# Substitutions in a minibinder against an SRPBCC family protein

The target is an SRPBCC family protein from the Terrabacteria group.

Target sequence: MFIRITEKIEASPEVVWNAISDIQTHVEWMADASDIRITSEQTEGIGVTFDCDTKVGPLKTTDKMQITEWTPNQTLTIRHKGLVEGTGSFILEKNSDGKTLFIWEEKLDFPLLFGGRVTEFFAKPVLIKIWKKNLFRLKHLVETSERS

Starting binder sequence: SEEEVKARIRRLAAERDRKQAAFAVEIAKVQKHDAENGGESSPKLDQALADALGEYFIAMINLGFAILELLALQ

Computed backbone of the complex, before any changes:
């Protein structure tokens, strides 16, 4: 399953990067993430690993995360393993006005044993709705920080 | 026994089907609300939808482990 959502953020890619590159602060805008614990010795760059506790209704799970792409002000890619495996990328593009187009791309692989494509069909529109709200929270957090 | 595991699989499959149907109902409620309100969301309906999705995932997990248990017996 592939999901791509975008949001314009009224801040430069550098400001947006500073907000997303501190992995432990993701819980401030990702409502479905309840805790993030870095498990590697390094805290930034390719090879950082962390555990992420996720809640969807009564379902609670812990995903194991690894940063696989780290290009400051441009791209942060995270591979996740857990109940559903996948890869998520945050891509920052600079618009002609110097502000950011934030692109969130997620590839999820629902195993056949847990419903496969049937689960993907019903879950996709719900996940898009949840993650658009997360992205709007990030936009608000960053833009409010710029005004203060 | 294999027969006990097969019986549990039938029960868990029925539970999965009930949760799938309940989830479909919540999807329809949210879609109707958003269409009637210019795309604006209801936080209450969105939470009920997330709850139904989580319950559906739990039902699928329970069924999946029972299927794995049956495969280990064969």
């Amino acid at each position: 399953m592939f999901i791509r959502i975008t949001e314009k953020i009224e801040a430069s890619p550098e400001v947006v990067w500073n907000a997303i590159s501190d992995i432990q602060t993701h819980v401030e805008w990702m409502a479905d993430a309840s805790d993030i614990r870095i498990t590697s010795e390094q805290t930034e760059g390719i090879g950082v690993t962390f555990d992420c506790d996720t809640k969807v209704g009564p379902l609670k799970t812990t995903d194991k995360m690894q940063i696989t792409e780290w290009t400051p002000n441009q791209t942060l890619t995270i591979r996740h393993k857990g109940l559903v495996e996948g890869t998520g990328s945050f891509i920052l593009e600079k618009n002609s006005d110097g502000k950011t187009l934030f692109i969130w791309e997620e590839k999820l692989d629902f195993p056949l044993l847990f419903g496969g494509r049937v689960t993907e069909f019903f879950a996709k529109p719900v996940l898009i709705k949840i993650w658009k709200k997360n992205l709007f929270r990030l936009k608000h957090l960053v833009e409010t920080s710029e005004r203060s | 026994s294999e027969e006990e595991v097969k019986a549990r699989i039938r029960r868990l499959a029925a539970e999965r089907d009930r949760k799938q149907a309940a989830f479909a109902v919540e999807i329809a409620k949210v879609q109707k609300h958003d269409a009637e309100n210019g795309g604006e969301s209801s936080p209450k309906l969105d939470q009920a939808l997330a709850d139904a999705l989580g319950e559906y995932f739990i039902a699928m997990i329970n069924l999946g482990f029972a299927i794995l248990e049956l495969l280990a017996l064969q």

All structures here are computed, and every statement about binding is a prediction drawn from a modelled interface, not a measurement.

## Trial 1: F23L

What happens when F23L replaces an aromatic ring in the binder's first helix with a smaller, branched side chain?

The variant is predicted to bind much more tightly than the starting design. F23 lies against target F122 and V126, whereas L23 keeps only F122. Three contacts appear along the second helix, however: binder L49 with target K129, binder L53 with target A123, and binder Y56 with target T119. The smaller residue may let that helix settle closer. This variant becomes the template, the best design so far, on which further substitutions are made.

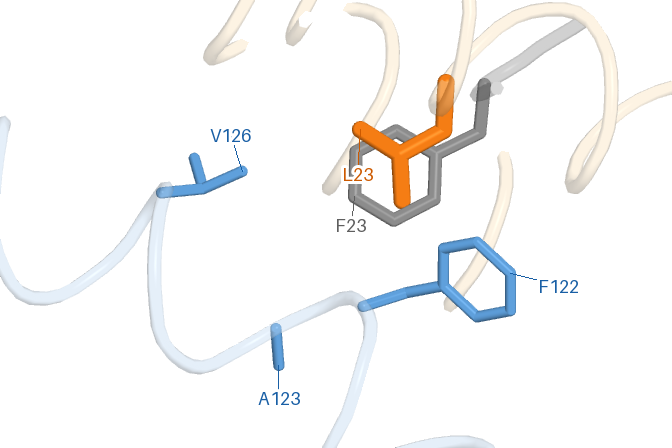
F23L, with the old side chain in gray, the new one in orange, and target F122, A123 and V126 in blue. The close-ups each come from a single predicted structure, whose polar contacts are dashed; the text follows the consensus of the predictions, so the two can differ.

## Trial 2: I58W

How does the binder's second helix respond to the bulky ring system of I58W?

The modelled interface deteriorates. I58 touches both P58 and L59 of the target, while tryptophan retains only L59. A compact, branched side chain seems to fit this junction of loop and strand better than a broad, flat one. The template keeps I58.

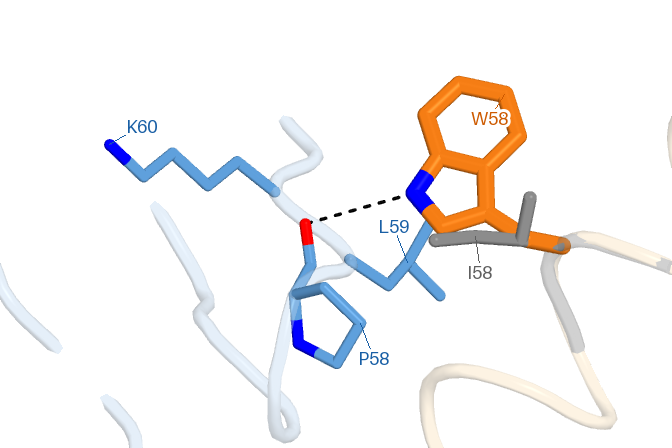
I58W beside target P58, L59 and K60.

## Trial 3: Q20N

Does it matter if Q20N shortens an amide side chain in the first helix by one carbon?

The substitution is expected to hurt. Both amides rest against target F122, but with asparagine, binder L49 loses its contact with target K129. That distant loss suggests a shift in how the binder sits, although the local contact does not reveal a cause. Q20 stays.

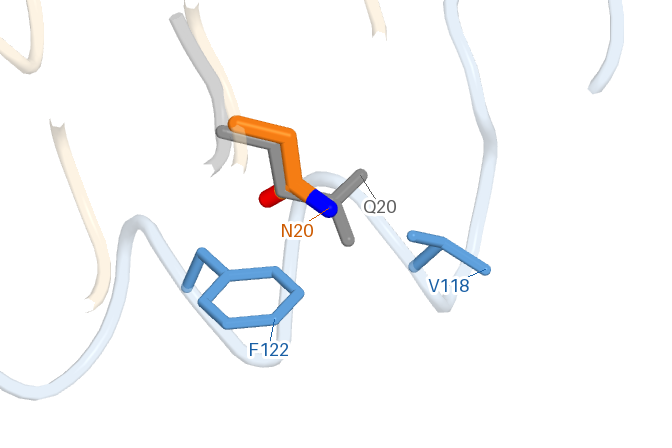
Q20N with target V118 and F122.

## Trial 4: E55L

What follows when E55L trades a charge on the second helix for a hydrophobic group?

Predicted binding is about the same. Leucine meets target P58 as glutamate does. Elsewhere, binder I27 gains target F122, and target K129 packs with binder D46 in place of binder L49. The charge at position 55 appears dispensable, but removing it brings no clear benefit, so the template retains E55.

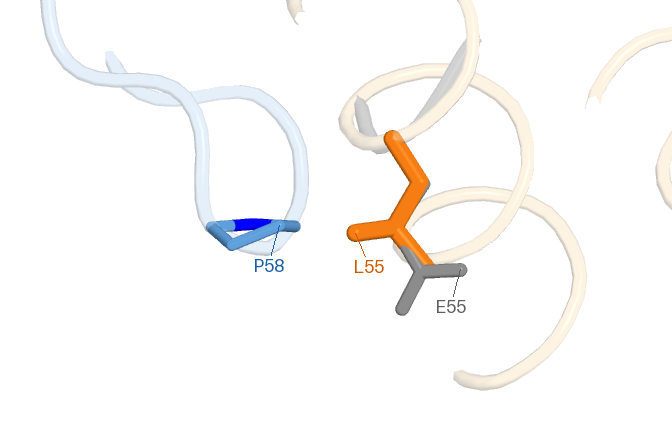
E55L next to target P58.

## Trial 5: F57Y

What does F57Y do by adding a hydroxyl to a ring on the second helix?

The modelled interface is neither better nor worse. F57 contacts target L59, F110, T119 and A123. Tyrosine gives up A123, adds target L83, V84 and F114, and forms a hydrogen bond to the L83 backbone; binder F65 also reaches target F114. The cost of taking a hydroxyl out of water may cancel these gains. The substitution is not carried forward.

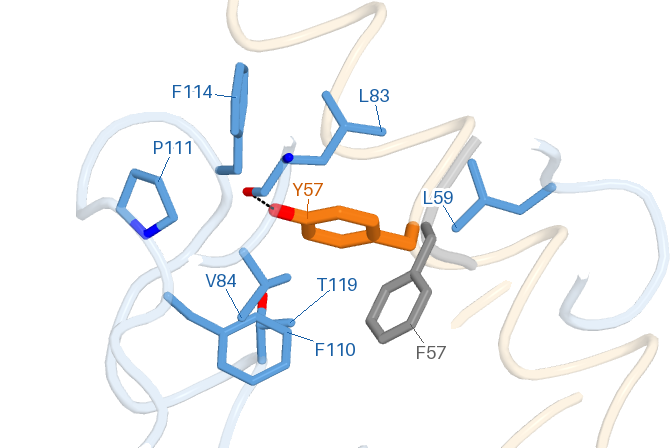
F57Y among target L59, L83, V84, F110, P111, F114 and T119.

## Trial 6: L49Y

How does the design fare when L49Y places an aromatic ring earlier in the second helix?

It is predicted to bind much more weakly. Like leucine, tyrosine lies against target V126 and K129. Binder I27 gains target F122 and binder Y56 gains a hydrogen bond to target T119, while binder F57 loses target A123. These changes hardly explain so large a setback, though a rigid ring may fit poorly against the target helix. The template is unchanged.

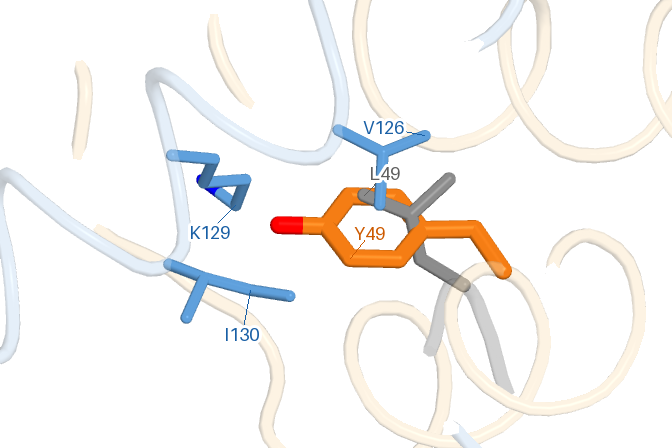
L49Y with target V126, K129 and I130.

## Trial 7: E55D

What is the effect of E55D, which keeps the negative charge on a shorter side chain?

The modelled interface deteriorates sharply. E55 leans on target P58 from the second helix, but the variant cannot be placed reliably on the target, so its contacts are unknown. Since leucine is tolerated here, aspartate's poor tendency to form helices, or its charge held close to the backbone, may be responsible. E55 remains.

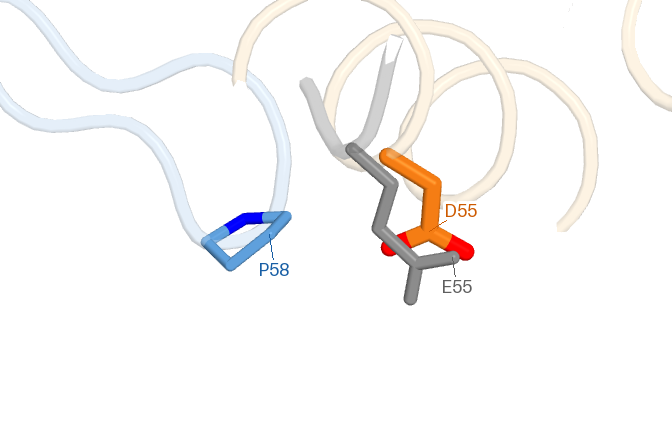
E55D near target P58, with the variant laid onto the template's pose.

## Trial 8: L49M

What comes of L49M, which puts an unbranched hydrophobic chain on the second helix?

The variant is predicted to bind more tightly. Methionine preserves the contacts with target V126 and K129. Binder Y56 gains a hydrogen bond to target T119, and binder D46 loses its salt bridge to target K133. The same hydrogen bond appears with L49Y, so it is unlikely to be the whole explanation. More plausibly, flexible methionine adapts to this surface better than leucine and far better than tyrosine. The template is now F23L/L49M.

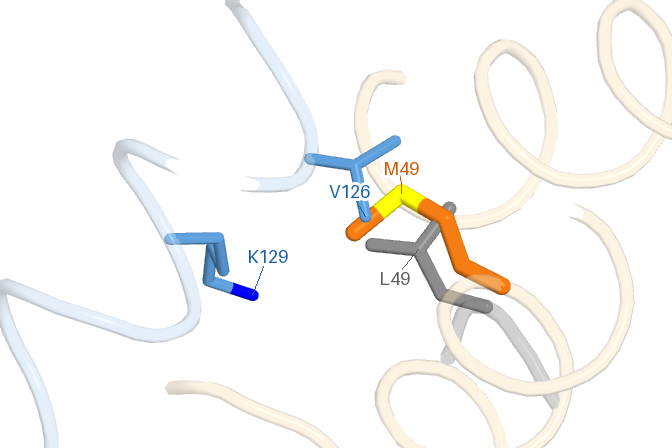
L49M alongside target V126 and K129.

## Trial 9: D51W

How does D51W, exchanging a small acid on the second helix for a large aromatic residue, affect the design?

Binding is expected to stay about level. D51 only grazes target G57 and P58, while tryptophan lies against both. Covering more of this loop apparently earns little, and the template keeps D51.

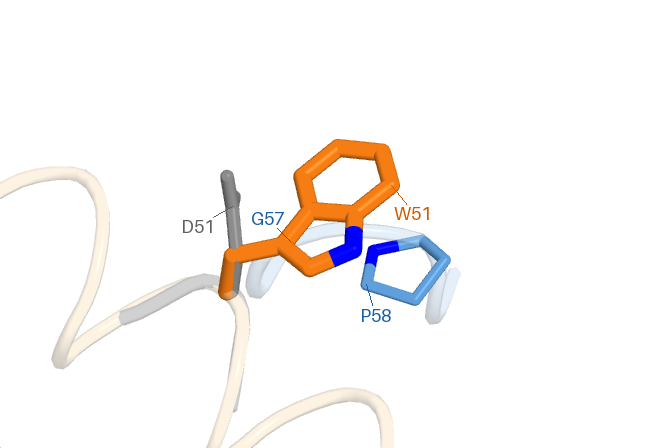
D51W beside target G57 and P58.

## Trial 10: D46Y

What happens when D46Y swaps an acid near the beginning of the second helix for tyrosine?

The variant is predicted to bind more weakly. D46 touches target K129 and forms a salt bridge with it. Tyrosine contacts target K129 and K133 but offers neither an opposite charge, and the hydrogen bond from binder loop residue S41 to K129 also disappears. Packing probably cannot repay the loss of these polar interactions. D46 is retained.

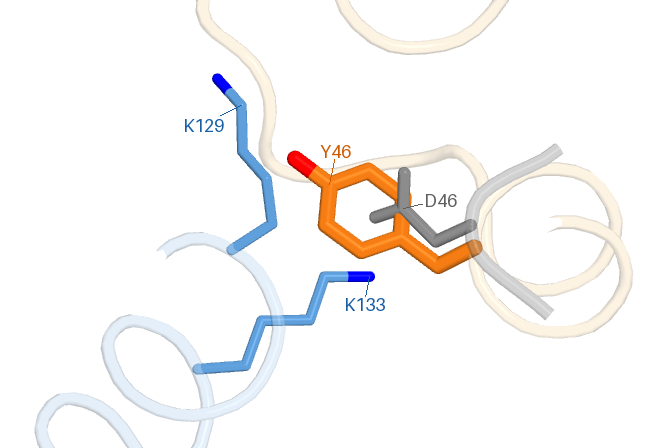
D46Y with target K129 and K133.

## Trial 11: Y56Q

What results when Y56Q replaces a ring on the second helix with a flexible amide?

The modelled interface deteriorates. Y56 both rests against target T119 and forms a hydrogen bond with it. Glutamine can also make hydrogen bonds, yet it finds no lasting partner on the target, perhaps because it lacks the ring's reach and surface. Y56 stays in the template.

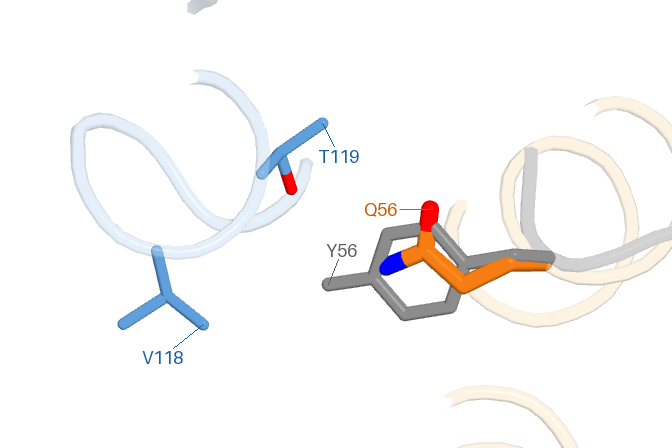
Y56Q near target V118 and T119.

## Trial 12: Y56E

How does a negative charge fare at the same position, in Y56E?

This substitution is also expected to hurt. Glutamate merely brushes target T119, without tyrosine's packing or hydrogen bond, and a new contact between binder M60 and target G115 does not compensate. Together, the two replacements suggest that the ring matters here. The template again keeps Y56.

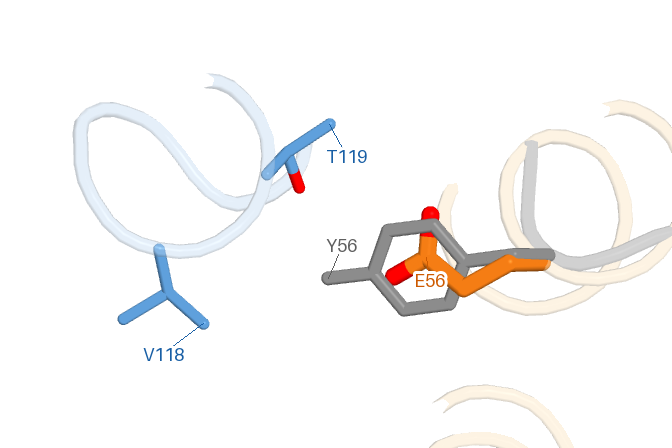
Y56E near target V118 and T119.

## Trial 13: M60V

What does M60V do by putting a short, branched side chain on the second helix?

The modelled interface improves. Valine contacts target F114, as methionine does, while binder Y56 loses its hydrogen bond to target T119. The contacts do not explain the gain, though a compact residue may sit more comfortably beside F114. The result also suggests that the packing of Y56 matters more than its hydrogen bond. The template becomes F23L/L49M/M60V.

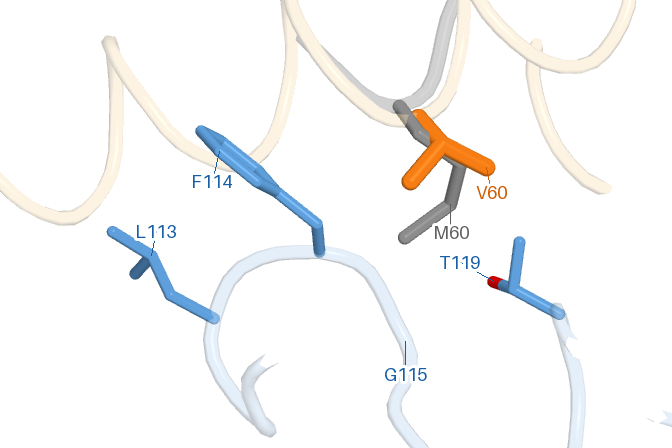
M60V with target L113, F114, G115 and T119.

## Trial 14: F57L

Does it make a difference if F57L removes the ring but keeps this second-helix position hydrophobic?

Predicted binding is essentially unchanged. Leucine holds on to target L59 and F110 but no longer reaches T119 or A123. Phenylalanine, tyrosine and leucine all share the first two contacts, which may therefore be the ones that count. F57 remains.

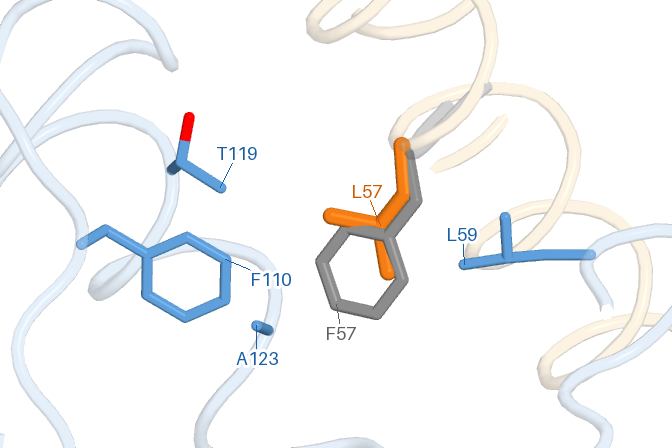
F57L among target L59, F110, T119 and A123.

## Trial 15: I67M

What is the effect of I67M, toward the far end of the second helix?

It is expected neither to help nor to hurt. I67 sits against target L113, whereas methionine makes only glancing contact. This particular interaction seems to contribute little, and the template keeps I67.

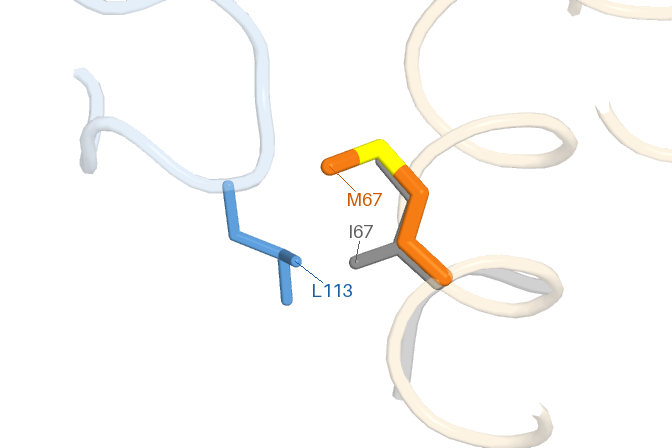
I67M next to target L113.

## Trial 16: A50Y

What follows when A50Y enlarges a methyl group on the second helix into an aromatic side chain?

The variant is predicted to bind about as tightly as the template. A50 is just within reach of target V56, G57, V126 and I130. Tyrosine makes fuller contact with V126 and I130, but binder L53 loses target L127. The gain and loss may offset each other, and the substitution is not kept.

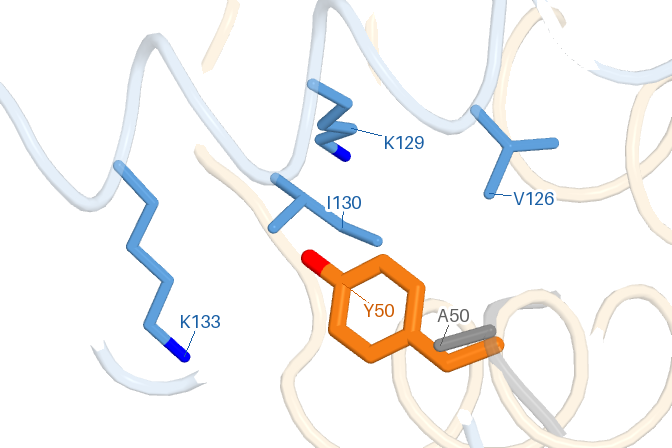
A50Y with target V126, K129, I130 and K133.

## Trial 17: A50L

How does a branched aliphatic side chain do in that place, in A50L?

The modelled interface again holds steady. Leucine turns alanine's faint contacts with target V56 and I130 into firmer ones. Binder D46 regains its salt bridge to target K133 and binder F57 reaches target V56, but binder L53 once more loses target L127. Both larger residues may win their contacts at this neighbour's expense. A50 stays.

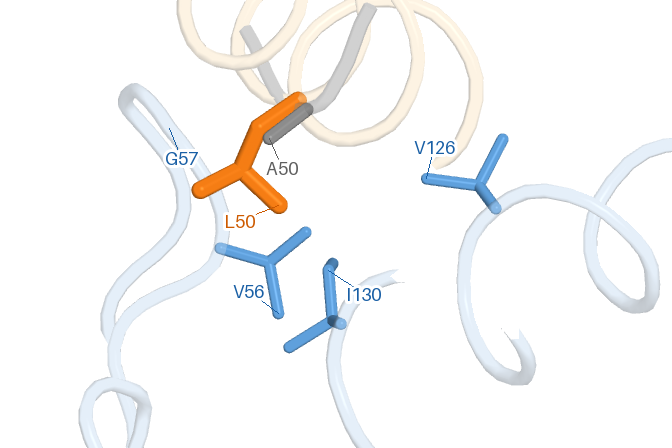
A50L with target V56, G57, V126 and I130.

## The final design and what the target wants

The best design overall is F23L/L49M/M60V, which is predicted to bind much more tightly than the start and has a confidently modelled interface.

Final binder sequence: SEEEVKARIRRLAAERDRKQAALAVEIAKVQKHDAENGGESSPKLDQAMADALGEYFIAVINLGFAILELLALQ

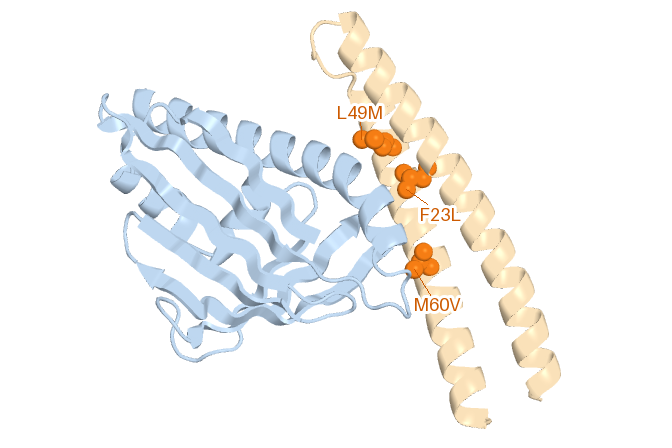
The final complex, with the target in pale blue, the binder in pale orange, and the side chains changed by F23L/L49M/M60V as orange spheres.

The predictions favor a mostly hydrophobic face on two binder helices. Binder Q20, L23, I27, M49 and L53 cover the target helix at F122, A123, P125, V126 and L127, with binder Y56 on target T119. Binder F57, I58 and I61 between them meet target P58, L59, L83 and F110, while binder V60, I67 and L68 cover the target loop at L113 and F114. At the polar end, target K129 takes salt bridges from binder D34 and D46 and a hydrogen bond from binder S41. Several of these binder positions are never varied, so their roles rest on modelled contacts alone.

On the binder, the favored side chains are leucine at 23, flexible methionine at 49, compact valine at 60 and isoleucine at 58, along with glutamine at 20, an acid at 46 and tyrosine at 56. Position 57 accepts phenylalanine, tyrosine or leucine, and position 55 accepts glutamate or leucine.

The predictions weigh most heavily against tyrosine at 49, aspartate at 55 and phenylalanine at 23. They also disfavor tryptophan at 58, asparagine at 20, tyrosine at 46, and glutamine or glutamate at 56. Extra bulk at 50 or 51 adds contacts without a predicted gain in binding, so this target appears to reward the fit of a side chain more than its size.